This site, on an ABC transporter-related protein from Thermoproteota, poses a mixed chemical problem. Its helices and loops present aliphatic and aromatic side chains beside charged and hydroxyl-bearing ones, so a binder must cover a greasy surface while accommodating its polar neighbours.

Target sequence: MYRGVVKSFGGVTVLRNVDIDVDSCEIVALLGPNGSGKSTLFKMSIGVVKPDSGFIRVGGIDPVSNPVEARRAVGYLPEEPLIYESLLLEEYLSFVLSVYGVKASVDEVRGVVRALGLEEHMGKFMGELSYGNKRKAMIATIILRDPKILVLDEVFSGLDVASVKIIRSWLEEKRSRGAAIIFSTHVLPIAEAVADRIVVINNGEIVVSAKPNELKDFFKSRNLEDIYLRLTGYRSEYEEIIRALGHR

The starting design is a three-helix minibinder of 67 residues: PLKELEESIDTFVDGFMSVRNARRSDRELIRLLLKVFKDLIYDPIDDEDELEAMVDRALEVVRERDQ

Folding the sequences together gives this model.
Amino acid sequence: MYRGVVKSFGGVTVLRNVDIDVDSCEIVALLGPNGSGKSTLFKMSIGVVKPDSGFIRVGGIDPVSNPVEARRAVGYLPEEPLIYESLLLEEYLSFVLSVYGVKASVDEVRGVVRALGLEEHMGKFMGELSYGNKRKAMIATIILRDPKILVLDEVFSGLDVASVKIIRSWLEEKRSRGAAIIFSTHVLPIAEAVADRIVVINNGEIVVSAKPNELKDFFKSRNLEDIYLRLTGYRSEYEEIIRALGHR
Amino acid sequence: PLKELEESIDTFVDGFMSVRNARRSDRELIRLLLKVFKDLIYDPIDDEDELEAMVDRALEVVRERDQ
Repeated sequence: MYRGVVKSFGGVTVLRNVDIDVDSCEIVALLGPNGSGKSTLFKMSIGVVKPDSGFIRVGGIDPVSNPVEARRAVGYLPEEPLIYESLLLEEYLSFVLSVYGVKASVDEVRGVVRALGLEEHMGKFMGELSYGNKRKAMIATIILRDPKILVLDEVFSGLDVASVKIIRSWLEEKRSRGAAIIFSTHVLPIAEAVADRIVVINNGEIVVSAKPNELKDFFKSRNLEDIYLRLTGYRSEYEEIIRALGHR
Repeated sequence: PLKELEESIDTFVDGFMSVRNARRSDRELIRLLLKVFKDLIYDPIDDEDELEAMVDRALEVVRERDQ
């Protein structure tokens, strides 16, 4: 839950009084162009970024004053690449699972690792992994932790089709078990198919919050990408181009 | 930072023991794992003296457990 969230960096306002609620058993997709404030907002859920005003609650925890509790409660996936280049993938996974006290069996761990295509990379250094495989490694730890709150920045980025399907199924199962889920993505059809509610952010402001079908009905469109372009300002640029070409 | 490590030192050392191996010195592995642990708990370490103090403390606990 984000309430009245304001943030500026060096005099540049990034978030302009943002309100977002994510209920239990709900998947929310946060959509917006790069630089719209999505990653900044998600970092506040774990206390990495502190709001200038407003407040955040994750499972009743204030991540600003209780960042350790928030980080234990939240399955957080950053967009940014991992920096643990000198650890083996197997060392990274084993350590993270140990720190969180994960009770998954060897077979459960192997199953998740294999499903995400990481089995062949277990003996490799993290620095040898592609961007997508680094992200899959982090996702594997989150799956095995089984947290009730998920904050997933660009969760489908860098993934092959098989992995997208597995993560979608995982999110749907987590929702059915009471999880509160928010993710960002540039893959709009997946947001439409997975999310119960779509939140569009532009220039640090919430433009709309609605179910996918409600957005389509309101805009008389079956194409979520067209709706997204209208809401994020490409229509204004398009109108200028049309005016120049259309002789009005 | 050392205070925060002390509150979680047993958790950290348990994690270290689960990946401990002969291919790396304990000090080297502890140093690498502390960077992961700090990201799990709070902001990245950018103070070399602070990191080394945490490494030394973790090594003390490891040595105590080895006895």

All structures and binding outcomes here are computed predictions, with no laboratory measurement behind them. Each step makes one swap in the best design so far and is judged against it.

## Step 1: L33H

What happens when histidine replaces a leucine in binder helix 2?

Prediction: L33H is expected to weaken binding. Leucine rests against target L87 and F95; histidine keeps F95 and hydrogen-bonds to target S98, but loses L87. Binder helix 1 also sheds contacts. The new bond probably cannot repay the lost hydrophobic packing.

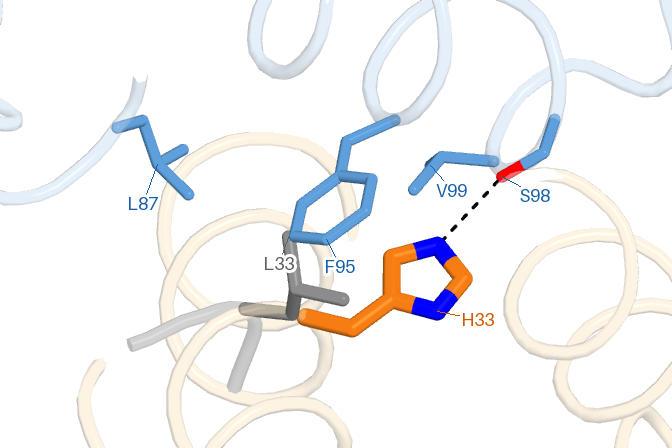
Close-up of L33H, with the old side chain gray, the new one orange, and target L87, F95, S98 and V99 blue. In every panel, a dashed line is a polar contact in that particular model; only those that persist from model to model count as bonds in the text.

## Step 2: R24E

What does reversing a charge in the binder's first loop do?

Prediction: With R24E, the design is less likely to bind, by the model. Arginine forms a salt bridge with target E91 and hydrogen-bonds to the backbone of target S86. Glutamate holds neither and may repel E91. Binder R23 takes over both interactions, apparently without fully compensating.

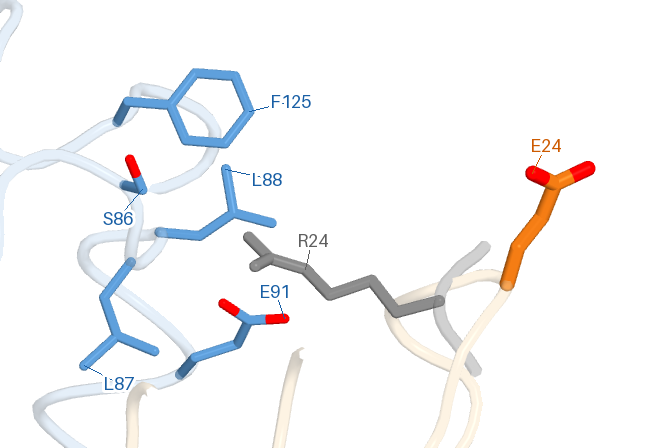
R24E beside target S86, L87, L88, E91 and F125.

## Step 3: G15Y

How does tyrosine fare in place of glycine in binder helix 1?

Prediction: G15Y greatly weakens modelled binding. Glycine only grazes target F95 and S98, whereas tyrosine packs against both and hydrogen-bonds to target S94 and the F95 backbone. However, binder T11 loses target V99, and binder V19 loses target E91 and S94. The ring may wedge the helix away.

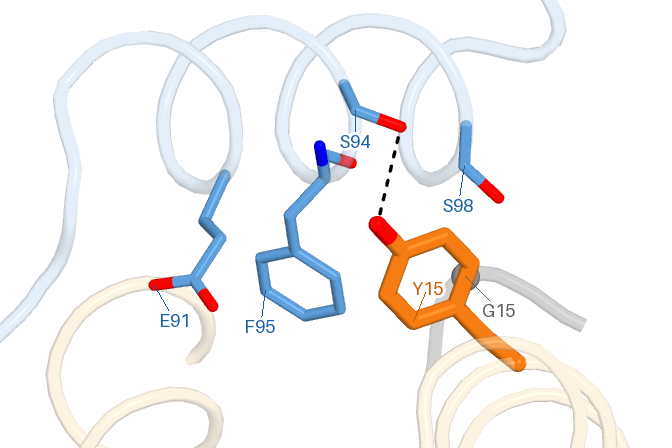
G15Y with target E91, S94, F95 and S98.

## Step 4: R24H

What if the binder's loop arginine becomes histidine?

Prediction: R24H is predicted to weaken binding. Histidine touches target S86 but gives up the hydrogen bond there and the salt bridge to target E91, which passes to binder R23. Both replacements suggest that position 24 needs arginine's reach and positive charge.

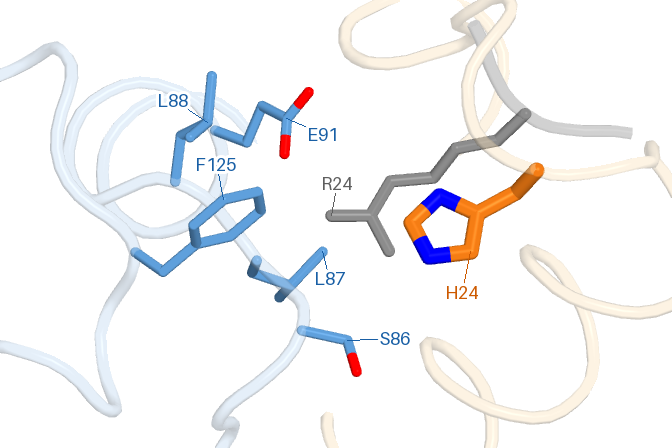
R24H beside target S86, L87, L88, E91 and F125.

## Step 5: S18V

What follows from trading serine for valine in binder helix 1?

Prediction: S18V is predicted to strengthen binding and is carried forward. Either residue merely brushes target S94 and S98, so the contacts do not explain the gain.

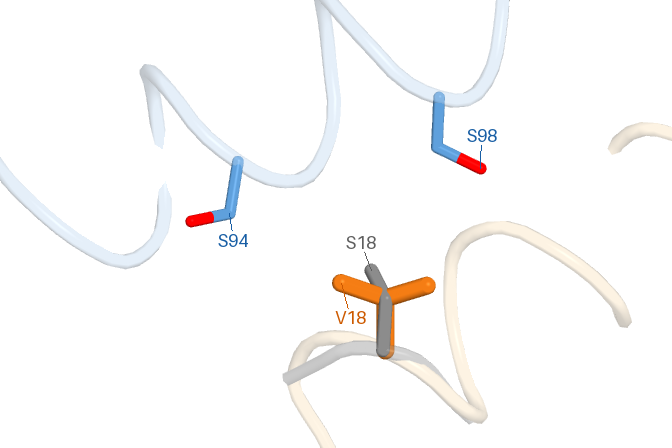
S18V near target S94 and S98.

## Step 6: I41F

How does an aromatic ring at the end of binder helix 2 compare with isoleucine?

Prediction: I41F makes binding more likely, by the model, and is kept. Phenylalanine retains target R72 and V99 and adds Y100, giving up target V68 and a backbone hydrogen bond to R71. Aromatic packing plausibly outweighs these and other losses, including binder N21's hydrogen bond to target E91.

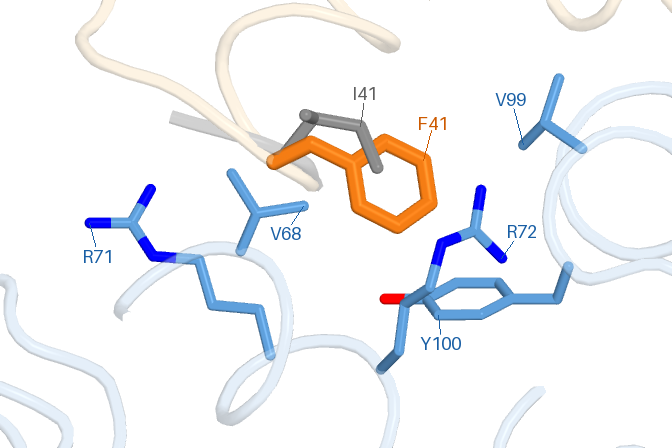
I41F among target V68, R71, R72, V99 and Y100.

## Step 7: F16M

What if methionine replaces a phenylalanine in binder helix 1?

Prediction: F16M leaves modelled binding about the same, and F16 stays. Both hydrophobic side chains make only glancing contact with target F95, so the ring itself seems dispensable.

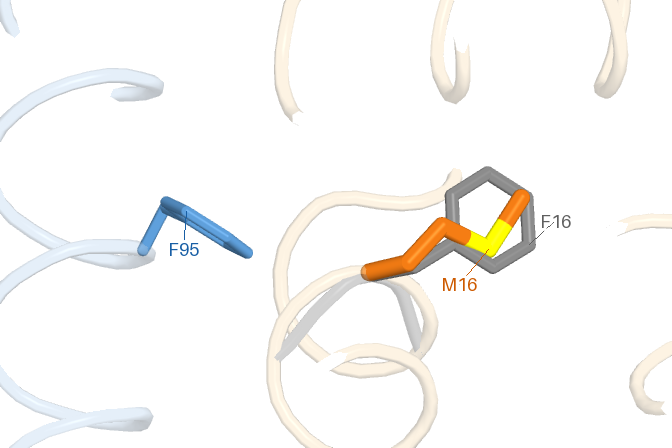
F16M near target F95.

## Step 8: Y42W

What does a larger ring do in the loop after binder helix 2?

Prediction: Weaker binding is expected from Y42W. The backbone hydrogen bond to target R71 survives, but tyrosine's packing against target V68 disappears. Tryptophan may fit this edge poorly, despite contacts regained elsewhere.

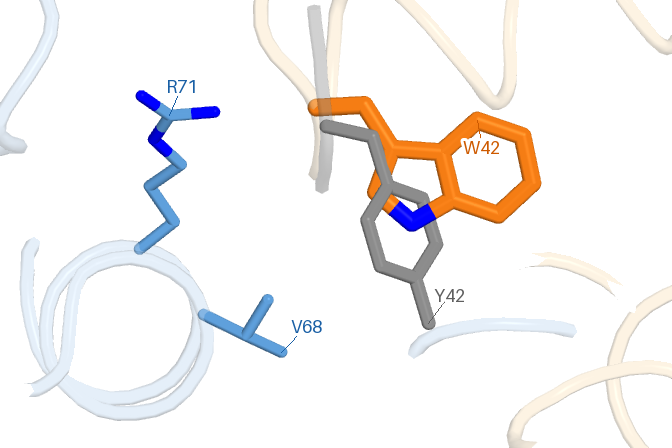
Y42W with target V68 and R71.

## Step 9: F41Y

What comes of adding a hydroxyl to binder F41?

Prediction: The F41Y design is less likely to bind, by the model. Tyrosine leaves target R72, V99 and Y100 for V68 and a backbone hydrogen bond to R71, contacts that binder Y42 loses. The hydroxyl may be costly to bury where phenylalanine sits.

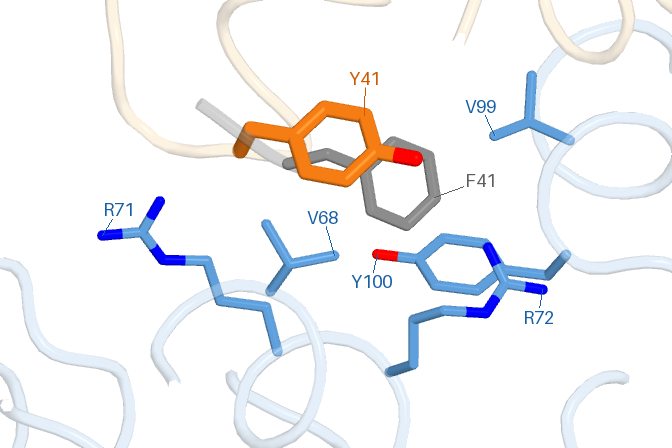
F41Y among target V68, R71, R72, V99 and Y100.

## Step 10: D14A

Does removing a negative charge from binder helix 1 matter?

Prediction: D14A has no clear effect on computed binding and is not kept. Aspartate and alanine alike only skim target S98.

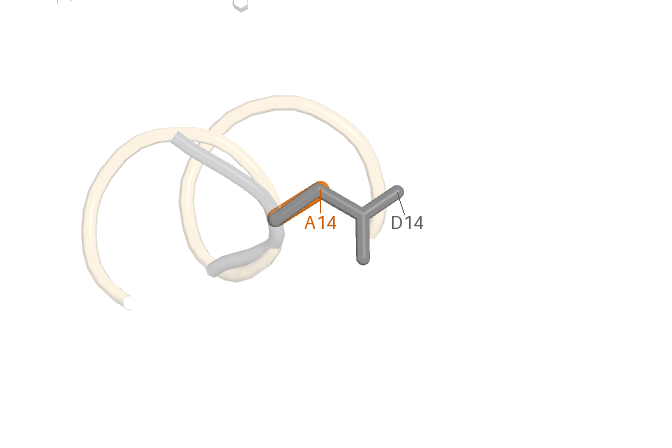
D14A, with no target residue close enough to draw.

## Step 11: K35I

How does isoleucine compare with lysine in binder helix 2?

Prediction: With K35I, binding is about as likely, by the model, so lysine stays. A faint contact with target Y84 becomes real packing, without evident benefit.

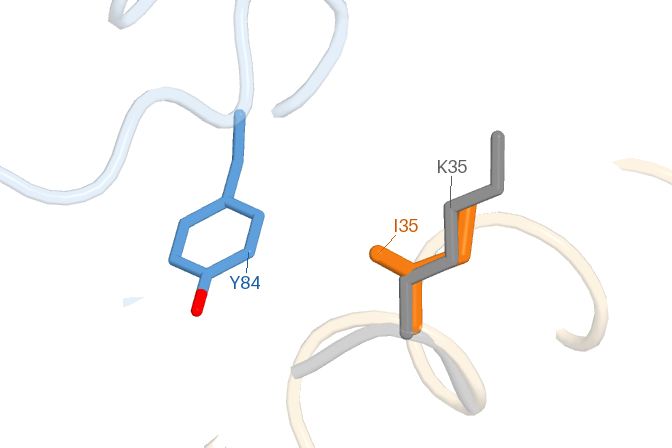
K35I beside target Y84.

## Step 12: V19Y

What happens when a valine in binder helix 1 becomes tyrosine?

Prediction: V19Y is predicted to weaken binding sharply. Valine nestles against target E91, S94 and F95, while tyrosine exchanges F95 for target E90. The larger side chain probably overshoots the hydrophobic surface that valine covers.

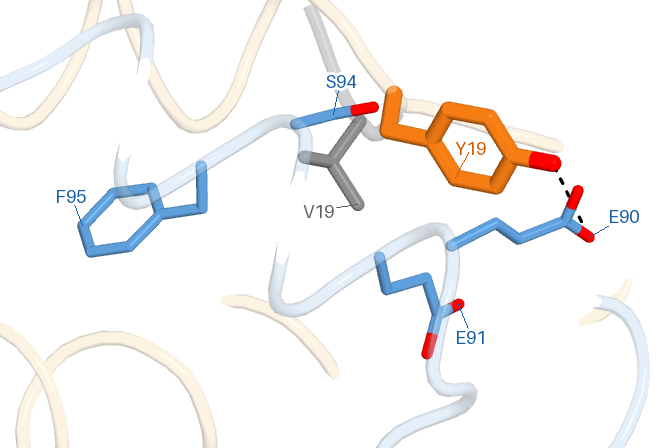
V19Y with target E90, E91, S94 and F95.

## Step 13: K35V

What does valine do at binder position 35?

Prediction: K35V leaves expected binding essentially unchanged and is set aside. Like isoleucine, valine lies against target Y84, which lysine hardly reaches.

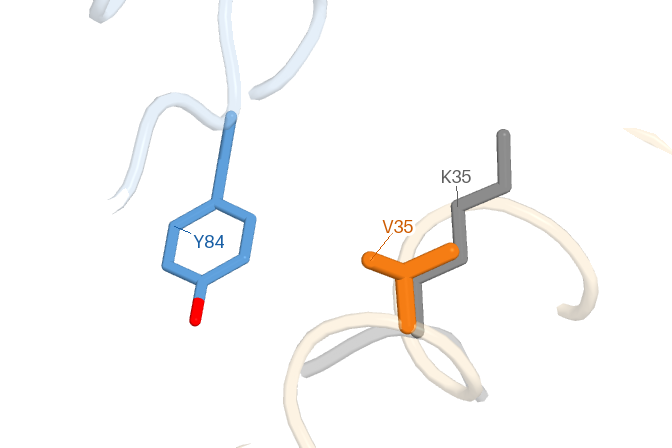
K35V beside target Y84.

## Step 14: L2I

Does side-chain branching matter at the start of binder helix 1?

Prediction: Modelled binding holds level with L2I, which is not adopted. Neither residue makes lasting contact with the target.

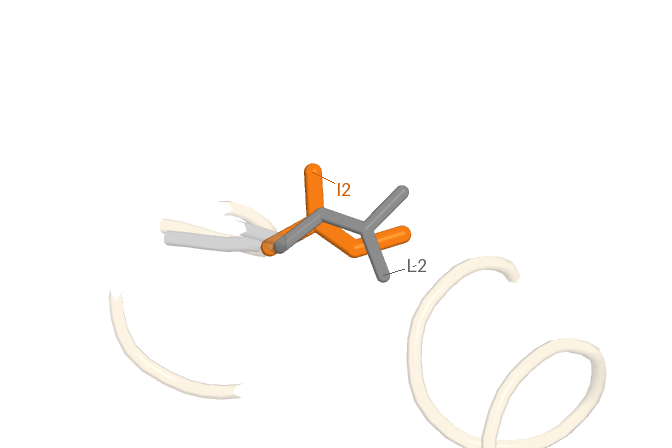
L2I, with no target residue near enough to show.

## Step 15: K38F

What if phenylalanine replaces a lysine in binder helix 2?

Prediction: K38F is predicted to strengthen binding and joins the best design so far. Both residues scarcely touch target R71, leaving the gain unexplained by interface contacts.

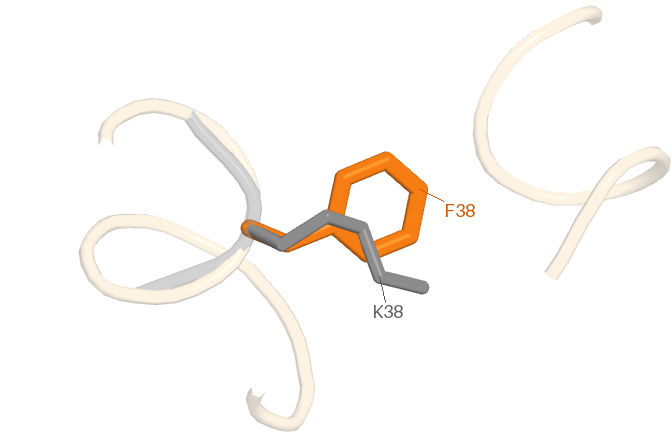
K38F, with no target residue close enough to draw.

## Step 16: K35I

How does isoleucine at binder position 35 fare with F38 one turn away?

Prediction: K35I again makes little difference to computed binding, and lysine remains. Firmer contact with target Y84 still brings no clear advantage.

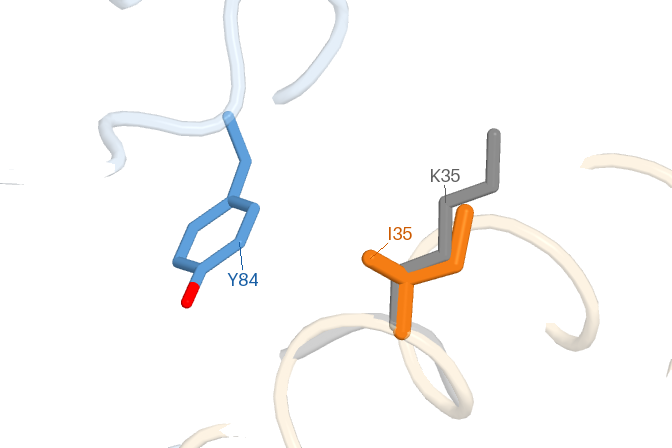
K35I next to target Y84.

## Step 17: F16N

What does a small polar residue do at binder position 16?

Prediction: F16N makes the design far less likely to bind, by the model. The marginal contact with target F95 persists, though binder V19 loses target S94. Since methionine is tolerated, this position may need hydrophobic bulk to support the binder's own fold.

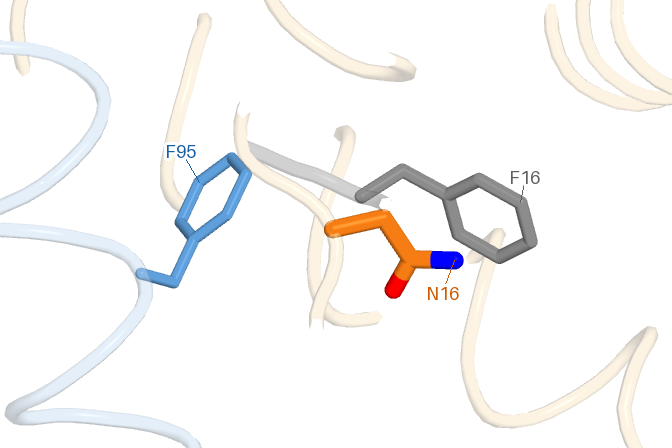
F16N near target F95.

## Step 18: D49E

What comes of lengthening an acidic side chain in binder helix 3?

Prediction: D49E leaves predicted binding much as it is and is not kept. Neither residue steadily engages the target.

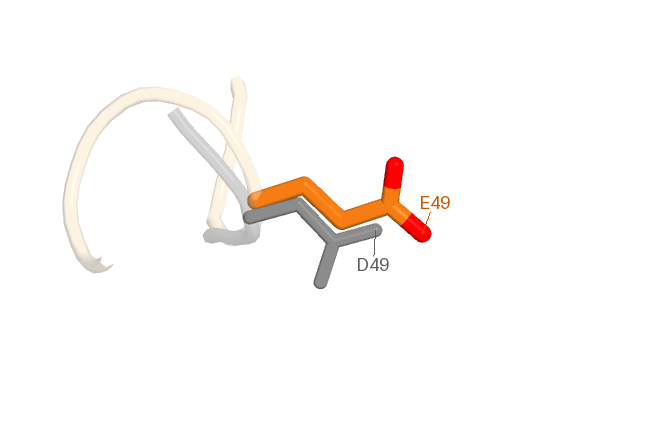
D49E, with no target residue near enough to show.

## What this target wants

The best design overall carries S18V, I41F and K38F. It is far more likely to bind than the start, by the model, and its interface is predicted with confidence.

Final sequence: PLKELEESIDTFVDGFMVVRNARRSDRELIRLLLKVFFDLFYDPIDDEDELEAMVDRALEVVRERDQ

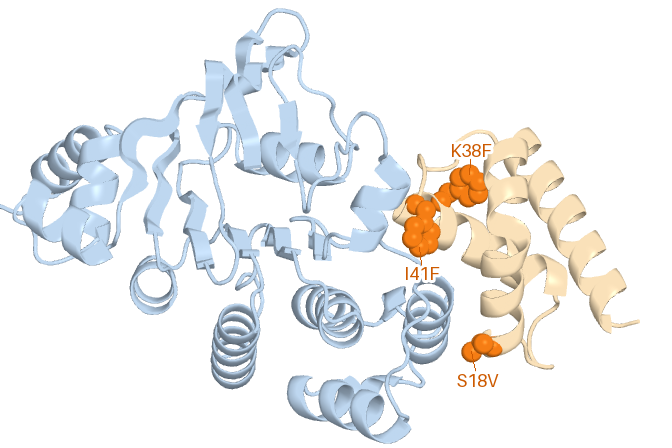
The final complex, with the target pale blue, the binder pale orange and the side chains that differ from the start as orange spheres.

The predictions favor hydrophobic cover for target L87, F95, V96, V99 and Y100, supplied mainly by binder F12, V19, L32, L33, V36, F37, L40 and F41. Among the binder residues tried, phenylalanine does best at 41, leucine at 33 and compact valine at 19. Valine at 18 and phenylalanine at 38 are also favored, for unclear reasons, and position 16 appears to need a sizeable nonpolar residue.

Around that patch, the predictions favor binder R24 for target E91 and S86, and binder Y42 for target V68 and R71. Binder D39 hydrogen-bonds to target Y84, although no swap tests it.

In the binder, the predictions argue against bulky rings at 15 and 19, polar replacements at 16, 33 and 41, tryptophan at 42, and giving up arginine at 24. Added contacts alone, as at 15 and 35, do not guarantee stronger predicted binding.